The binder covered a mostly helical surface of its target, where leucines and tyrosines lay among charged and polar side chains. That target was a DksA/TraR C4-type zinc finger domain-containing protein from an unclassified Marinomonas, possibly one domain of it, and the binder was an antibody Fv. All structures and binding effects here were computed, and none is a laboratory result.

Target sequence: MPYSPTNLSLTRNLKIARFKHLISRAEARLLDNYKERLDRLQQIKQEQKNNTLRNEVIEECQKSEILALEAVQYAIGRLQEDDYGLCQTCHRPIDEKRLTILPDIKHCFDCSH

Starting antibody: VH: QVQLKESGPGLVAPSQSLSITCTVSGFSGLFYIVNWVRQPPGKGLEWLGMIDNFDNTEYNSALKSRLSISKDNSKSQVFLKMNSLHTDDTARYYCARNYKLFPKYWGQGTTLTVSS VL: DIQMTQSPASLSASVGETVTITCRASGNIDDKLAWYQQKQGKSPQLLVYYASHLADGVPSRFSGSGSGTQYSLKINSLQPEDFGSYYCQHGGFLLSTFGGGTKLEIK

This is the structural model for those sequences.
């Protein structure tokens, strides 16, 4: 029987109980990544001050790190949403092992390309 | 539920310094960015600056020389300091916490009046 | 620095009407724009983020649109509780700028 999305309140309650530890661990990993990106951005700013790289290279690296920092903030916010952990195609729960490895994954195995 | 509350001196003389405290409660996550925003009477919102988990700060460029934002994680508090106050600094001061790059959780604000 | 120009500065409309508020950025902001509502005497409330994403609990009569440098907030079928001020905000990693605001008055 296909998973029924008609009981959203019960589904959310099951999500909270089932994924609480996963969400906490995913948030901690994302915060570590945020710190690593901040440290890289500081290094790029120091290299810019020392003029050791071309301006075009510096600007590209800065843009890349800023985009990554913004993506981390978005991903942390995604963890707090009611549909986190559900496949965006079939609305079934994504396998817990897959979410542990790839916390931002949007689709279950069957719905992925 | 996330709550923020600002507390400050209310009335300050020109040329003195301002210190406002933002106390954050009801949040269990590890990540936060807190903004300071002010609103002069009858006027719009003006962003002052922000601070993240790791004490990175950015400030409104027009006010940067007078501003300092810091925090004490053990007390869940964020501090705004502003030096060399002018009467134009009279405003309601808010702290606000981000959700996906944007302030979502706002305190009620605290009013600062700068007057002789 | 990105400057945000918001228009109109004030707007009057009747209950049931549809209104649009616009915000122009001085450079491309890649949809990193939010809309806020501020009722008199209250703190701002987030309505829309990333140009078009409706925040939780916001009525579906609100919608955001636009791209690049031009963004709009649309309010369909105005209600009496929609009276207040509206602000756009450009935001990114450790950057923020508000528009000048729009006062919406209900006739």
């Amino acid at each position: 029987m296909p998973y029924s999305p008609t009981n959203l309140s019960l589904t959310r309650n099951l999500k909270i109980a089932r994924f609480k530890h996963l969400i906490s661990r995913a948030e901690a990993r994302l915060l570590d990544n945020y710190k690593e990106r901040l440290d890289r951005l500081q290094q790029i700013k120091q290299e810019q001050k020392n003029n050791t790289l071309r301006n075009e290279v510096i600007e590209e690296c800065q843009k890349s790190e800023i985009l990554a920092l913004e993506a981390v903030q978005y991903a942390i916010g995604r963890l707090q949403e009611d549909d986190y952990g559900l496949c965006q195609t079939c609305h079934r729960p994504i396998d817990e092992k897959r979410l542990t490895i790839l916390p931002d994954i949007k689709h279950c195995f069957d719905c992925s390309h | 539920q996330v709550q923020l509350k600002e507390s400050g001196p209310g009335l300050v003389a020109p040329s003195q310094s301002l210190s406002i405290t933002c106390t954050v409660s009801g949040f269990s996550g590890l990540f936060y960015i807190v903004n300071w925003v002010r609103q002069p009477p009858g006027k719009g919102l003006e962003w002052l600056g922000m601070i993240d988990n790791f004490d990175n700060t950015e400030y409104n460029s027009a006010l940067k020389s007078r501003l300092s934002i810091s925090k004490d994680n053990s007390k869940s508090q964020v501090f705004l300091k502003m030096n060399s106050l002018h009467t134009d600094d009279t405003a309601r001061y808010y702290c606000a916490r981000n959700y996906k790059l944007f302030p979502k959780y706002w305190g009620q604000g605290t009013t600062l009046t700068v007057s002789s | 620095d990105i400057q945000m120009t918001q228009s109109p500065a004030s707007l009057s409309a009747s209950v049931g009407e549809t209104v649009t508020i616009t915000c122009r950025a001085s450079g491309n902001i890649d949809d990193k724009l939010a809309w806020y509502q501020q009722k008199q005497g209250k703190s701002p409330q987030l309505l829309v983020y990333y140009a078009s994403h409706l925040a939780d609990g916001v009525p579906s009569r609100f919608s955001g649109s636009g791209s690049g440098t031009q963004y709009s907030l649309k309010i369909n079928s105005l209600q009496p509780e929609d009276f207040g001020s509206y602000y756009c905000q450009h935001g990114g990693f450790l950057l923020s700028t508000f528009g000048g605001g729009t006062k919406l008055e209900i006739k």

Numbering is sequential along each chain. Antibody residues are marked heavy or light, and unmarked residues belong to the target. Each round mutated the incumbent, the best design so far, and was compared with it.

## Round 1: heavy F54Q + light F93H

This pair was predicted to bind worse, and the starting design remained the incumbent. In CDR-H2, heavy F54 had lain against L31, Y34, K35 and L38, whereas glutamine reached only K35. In CDR-L3, histidine at light 93 kept Y34 and L69 and hydrogen-bonded to Q73, but lost L38 and E70, including a backbone hydrogen bond. Reduced hydrophobic cover probably hurt, though neither mutation was tested alone.

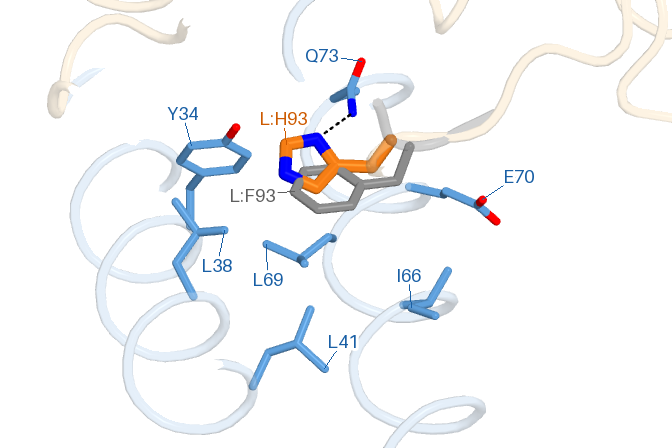
Light F93H near Y34, L38, L69, E70 and Q73, with the old side chain gray, the new one orange and target residues blue. These views use one predicted model apiece and draw its polar contacts as dashes; the discussion ignores those that don't recur across predictions.

## Round 2: heavy N56Y

Heavy N56Y was predicted to boost binding and was carried forward. The CDR-H2 asparagine had touched only L38. Tyrosine kept that contact, extended to Q42 and formed a hydrogen bond with K45. A long aromatic side chain with a polar tip seemed well suited to a site where a leucine bordered polar residues.

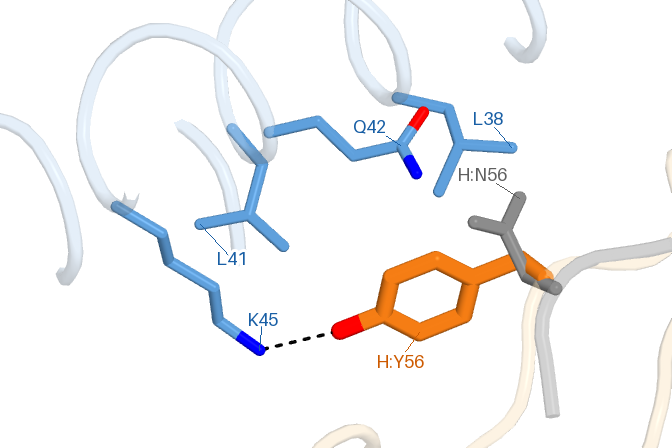
Heavy N56Y with L38, L41, Q42 and K45.

## Round 3: heavy R97K + Y99H

With these CDR-H3 mutations, the antibody was predicted to bind better and became the incumbent. Heavy 97 had no lasting target contact as either residue. Histidine at heavy 99 preserved the tyrosine's hydrogen bond to E81 and nestled against G77 and E81, while heavy K100 gained contact with R78. The smaller ring may have fitted more closely, but an indirect effect of heavy R97K could not be excluded.

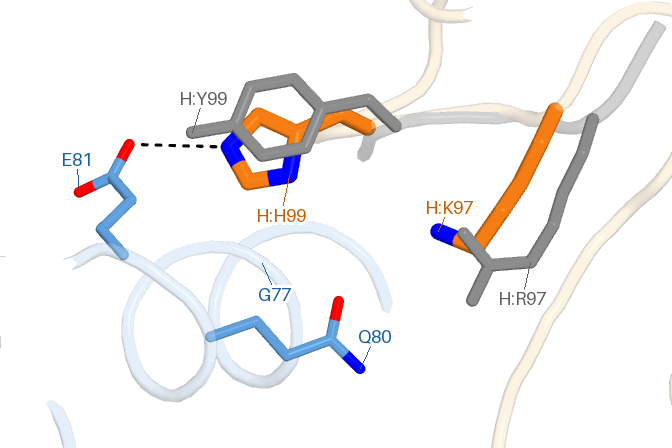
Heavy Y99H + R97K with G77, Q80 and E81.

## Round 4: heavy F27E

Predicted binding was essentially unchanged by heavy F27E, and the incumbent stayed. This CDR-H1 phenylalanine had only grazed Q80, and glutamate found no consistent partner. There was apparently little to lose at this edge of the interface.

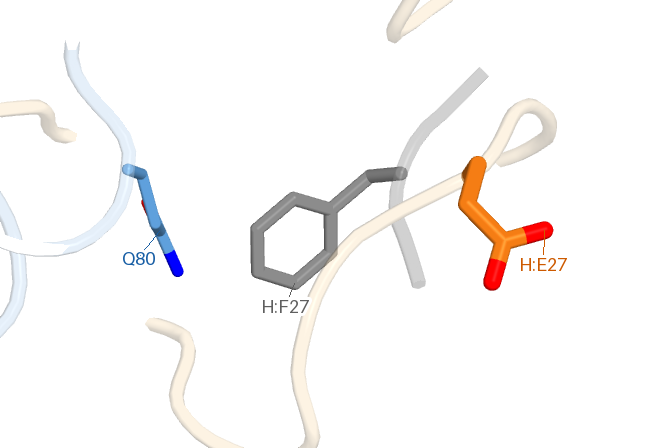
Heavy F27E with Q80.

## Round 5: heavy L30R + K100A

The double mutant was predicted to bind about as well as the incumbent and was not kept. In CDR-H1, arginine at heavy 30 retained L31 and added A28, but lost a backbone hydrogen bond to E27. Heavy K100 had rested against Y74, G77 and R78 and formed a salt bridge with E81, whereas alanine merely brushed Q73, Y74 and G77. The hydrogen bond from heavy N98 to Q73 also disappeared.

Removing the lysine's positive charge from beside R78 may have offset these losses, or the arginine may have compensated.

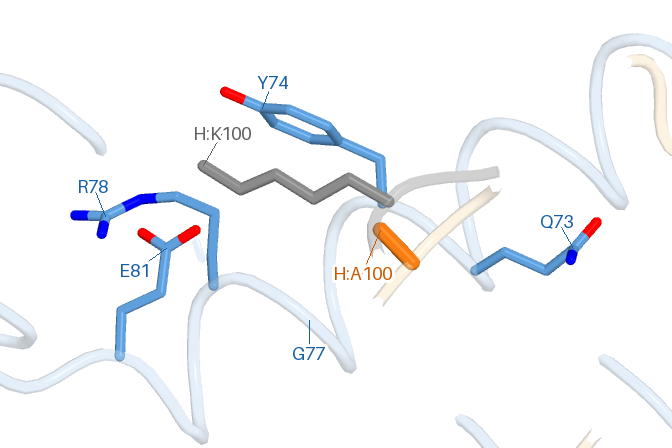
Heavy K100A with Q73, Y74, G77, R78 and E81.

## Round 6: heavy L101N + light G92S

These mutations were predicted to boost binding, and both entered the incumbent. Heavy L101, in CDR-H3, had leaned on E70 and Q73. Asparagine lay against Q73 and Y74 and hydrogen-bonded to the backbone of E70 and Y74, something a leucine side chain cannot do. Light 92, in CDR-L3, only skimmed E70 before and after. The contacts pointed toward the asparagine, although the serine's share was never separated.

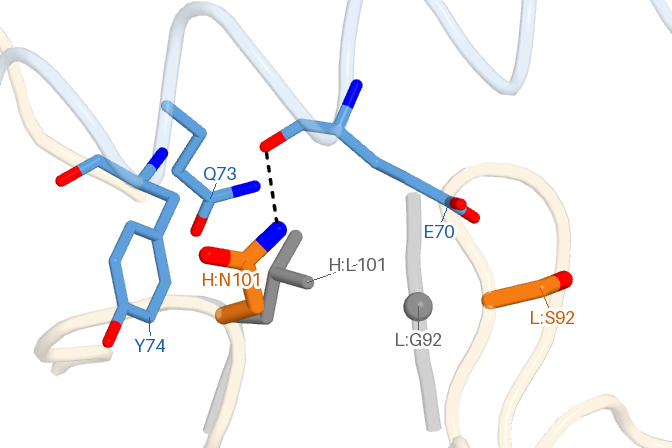
Heavy L101N + light G92S with E70, Q73 and Y74.

## Round 7: heavy D52S + N101F

This variant was predicted to bind far worse and was discarded. Heavy D52, in CDR-H2, had touched and hydrogen-bonded to Y34, while serine only grazed Y34 and L38. Phenylalanine at heavy 101 contacted E70 and Q73 without the bonds to the target backbone.

Heavy H99 also lost G77 and its hydrogen bond to E81, and heavy K100 lost Y74, though heavy Y56 gained L41. The bulky ring may have displaced CDR-H3, but either mutation could have driven the decline.

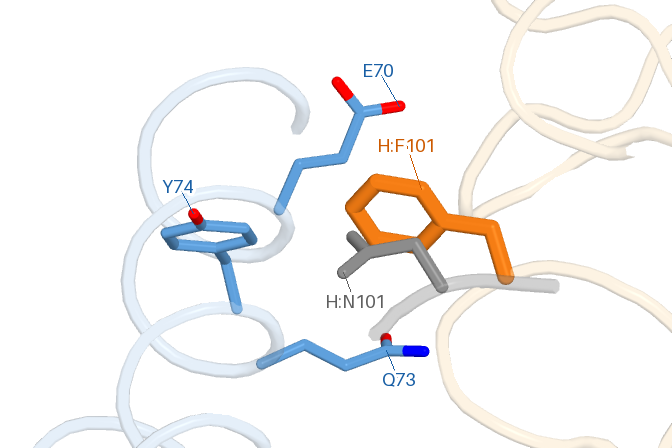
Heavy N101F with E70, Q73 and Y74.

## Round 8: heavy F27Y + L30F

The pair left predicted binding about level, so the incumbent stood. Tyrosine at heavy 27 replaced simple contact with Q80 by a hydrogen bond, and phenylalanine at heavy 30 met L31 as leucine had. Heavy N101 shifted its packing from Y74 to E70. The new bond may have gained little because water competes for exposed polar groups.

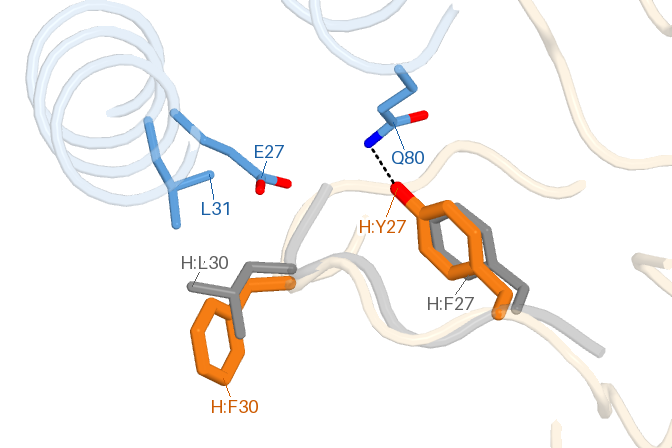
Heavy F27Y + L30F with E27, L31 and Q80.

## Round 9: light F93L + L94T

No clear change in binding was predicted for these CDR-L3 mutations, which were set aside. Leucine at light 93 kept L69 and the backbone hydrogen bond to E70 but gave up Y34, L38 and L41. Threonine at light 94 still touched I66, while heavy D52 lost its packing against Y34. The lost contacts did not explain the level result, though they suggested that light 93 could do without a ring.

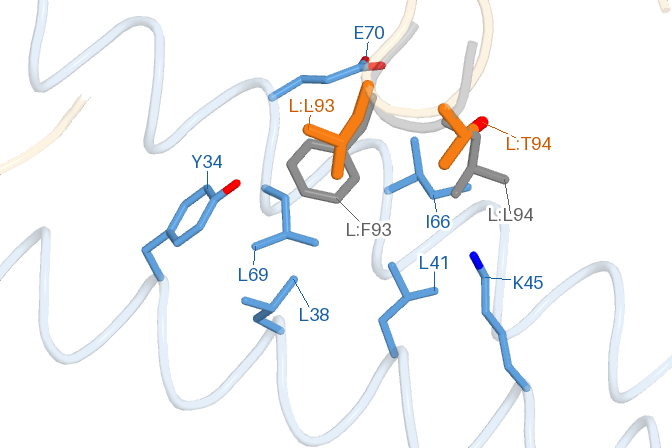
Light F93L + L94T with Y34, L38, L41, I66, L69 and E70.

## Round 10: heavy L30V + light L94D

Here the antibody was predicted to bind much as before, and neither mutation was retained. Valine at heavy 30 maintained contact with L31. Aspartate at light 94 exchanged contact with I66 for a salt bridge with K45, and heavy N101 moved its packing from Y74 to E70. The new charge pair may simply have balanced the lost hydrophobic contact.

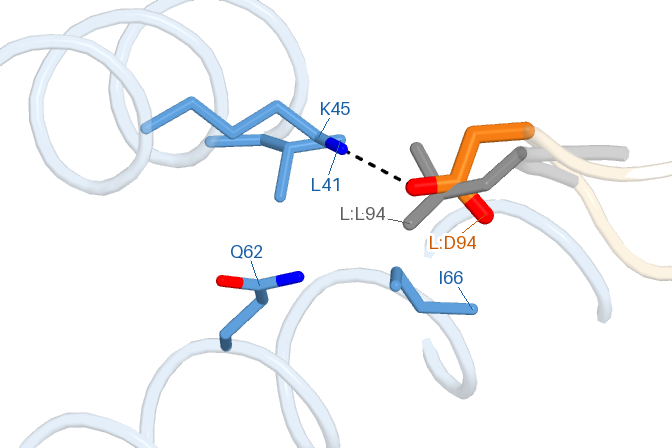
Light L94D with L41, K45, Q62 and I66.

## Round 11: heavy Y56D

Heavy Y56D was predicted to diminish binding, so the tyrosine stayed. Aspartate still touched L38 and hydrogen-bonded to Q42, but lost the packing against Q42 and the bond to K45. Elsewhere, heavy L30 gained E27 and heavy N101 lost packing against Y74. Like the original asparagine, aspartate seemed too short to span this site, despite a charge complementary to K45.

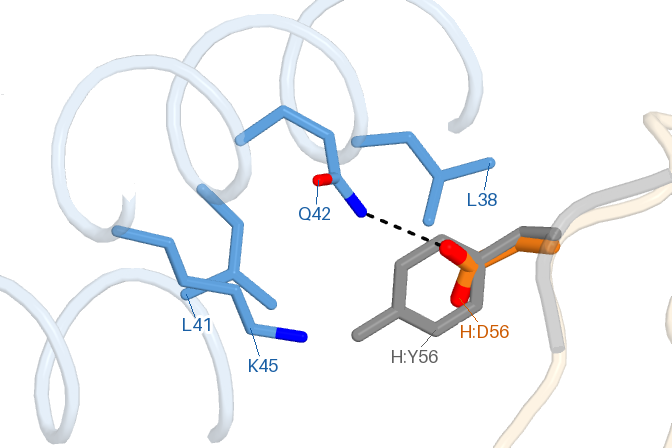
Heavy Y56D with L38, L41, Q42 and K45.

## Round 12: heavy F27L + light L94V

This combination was predicted neither to boost nor to diminish binding appreciably, and it was dropped. Leucine at heavy 27 lost Q80, while valine at light 94 preserved contact with I66. Heavy N101 let go of Y74, including that backbone hydrogen bond, but gained packing against E70 and a hydrogen bond to Q73. Its amide appeared able to switch partners at little cost.

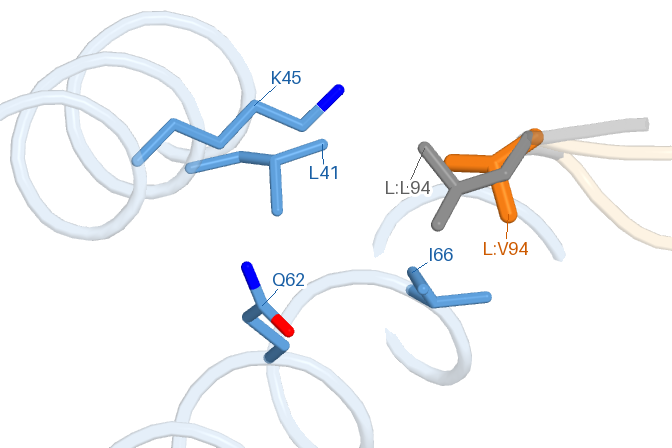
Light L94V with L41, K45, Q62 and I66.

## Round 13: heavy F27Y + N53S

The mutant and the incumbent were predicted to bind similarly, and the incumbent was kept. Tyrosine at heavy 27 both touched Q80 and hydrogen-bonded to it. In CDR-H2, serine at heavy 53 lost the asparagine's faint contact with L31. As in round 8, a bond to Q80 came with no evident benefit.

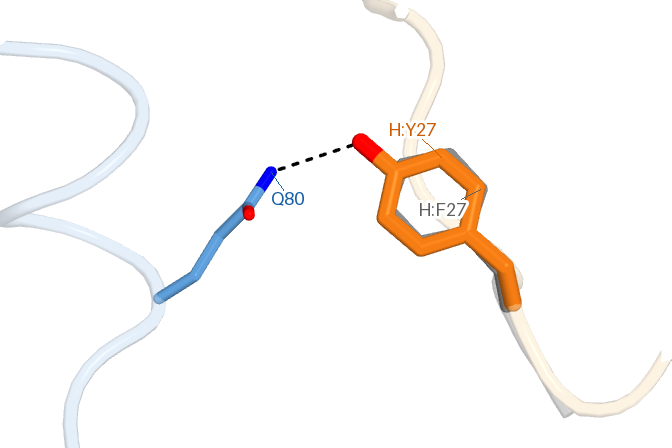
Heavy F27Y with Q80.

## Round 14: heavy K100E

Reversing this charge was predicted to diminish binding, and the lysine was retained. Glutamate kept Y74 but lost G77, R78 and the salt bridge, placing a negative charge near E81. Heavy H99 lost its packing against E81, and heavy N101 traded its Y74 contacts for packing against E70. Since alanine had been tolerated in round 5, albeit with another mutation, repulsion from E81 was a likelier cause than the missing salt bridge alone.

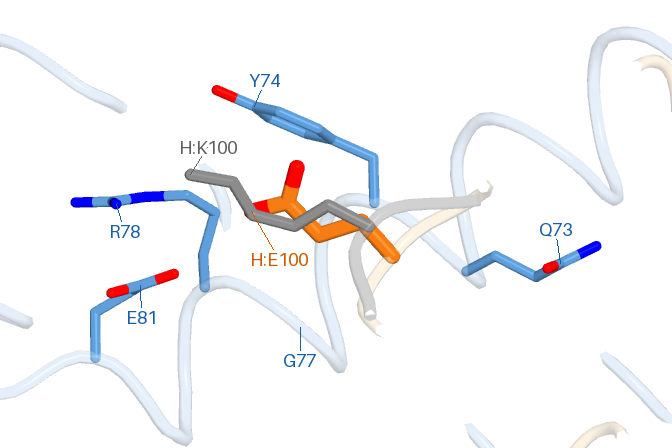
Heavy K100E with Q73, Y74, G77, R78 and E81.

## Round 15: heavy G29N + N101R

The resulting antibody was predicted to bind worse and did not replace the incumbent. In CDR-H1, heavy G29 had grazed E27 and Q80, while asparagine made no stable contact. Arginine at heavy 101 lay against E70 and Q73 and formed a salt bridge with E70, but lost the bonds to the target backbone.

Heavy H99 lost its hold on E81 and heavy F54 lost L31, although heavy I33 gained Q73. A large residue at heavy 101 may again have disturbed CDR-H3, but removing a flexible glycine could also have mattered.

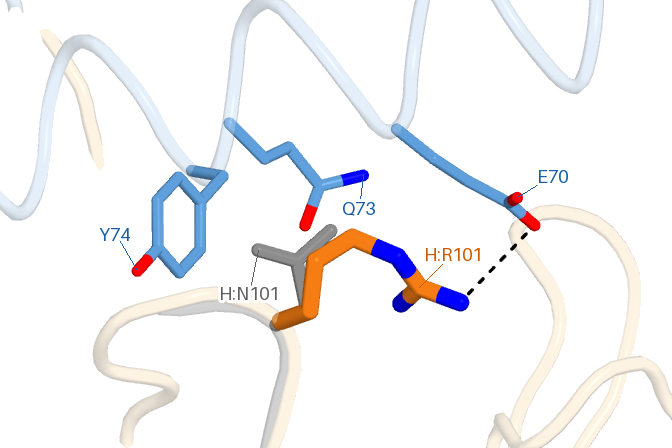
Heavy N101R with E70, Q73 and Y74.

## The final design and what the target wants

The best design was the incumbent from round 6, carrying heavy N56Y + R97K + Y99H + L101N and light G92S. It was predicted to bind far better than the starting antibody, with moderate confidence in the modelled interface.

Final antibody: VH: QVQLKESGPGLVAPSQSLSITCTVSGFSGLFYIVNWVRQPPGKGLEWLGMIDNFDYTEYNSALKSRLSISKDNSKSQVFLKMNSLHTDDTARYYCAKNHKNFPKYWGQGTTLTVSS VL: DIQMTQSPASLSASVGETVTITCRASGNIDDKLAWYQQKQGKSPQLLVYYASHLADGVPSRFSGSGSGTQYSLKINSLQPEDFGSYYCQHGSFLLSTFGGGTKLEIK

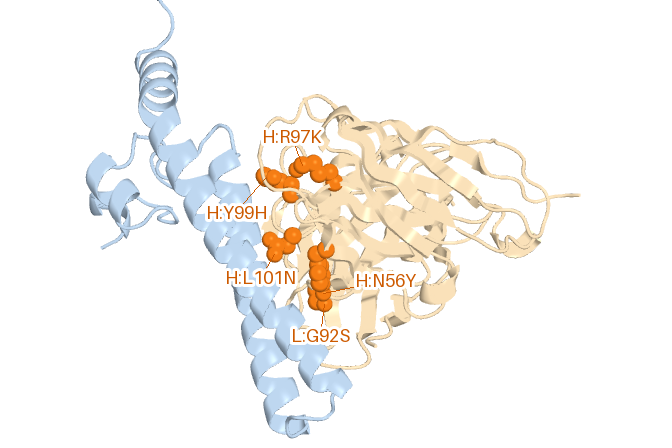
The whole final complex, with the target pale blue, the binder pale orange and side chains that differ from the start as orange spheres.

The predictions favored hydrophobic cover over L31, Y34, L38 and L69, supplied by heavy F31, heavy F54 and light F93, with leucine tolerated at light 93. Heavy D52 added a hydrogen bond to Y34. The clearest single preference was tyrosine at heavy 56, long enough to reach from L38 to K45.

Along E70 to E81, the favored designs had compact polar residues, histidine at heavy 99 and asparagine at heavy 101, though each arrived with a companion mutation. Salt bridges joined heavy K100 to E81, light K32 to E70 and heavy E58 to K45; the last two were never probed by mutation. Heavy 27, heavy 30 and light 94 accepted varied side chains without predicted gain.

The predictions argued against a short side chain at heavy 56 and a negative charge at heavy 100. On evidence from paired mutations only, they also discouraged bulk at heavy 101, serine at heavy 52, and polar replacements for heavy F54 and light F93 together.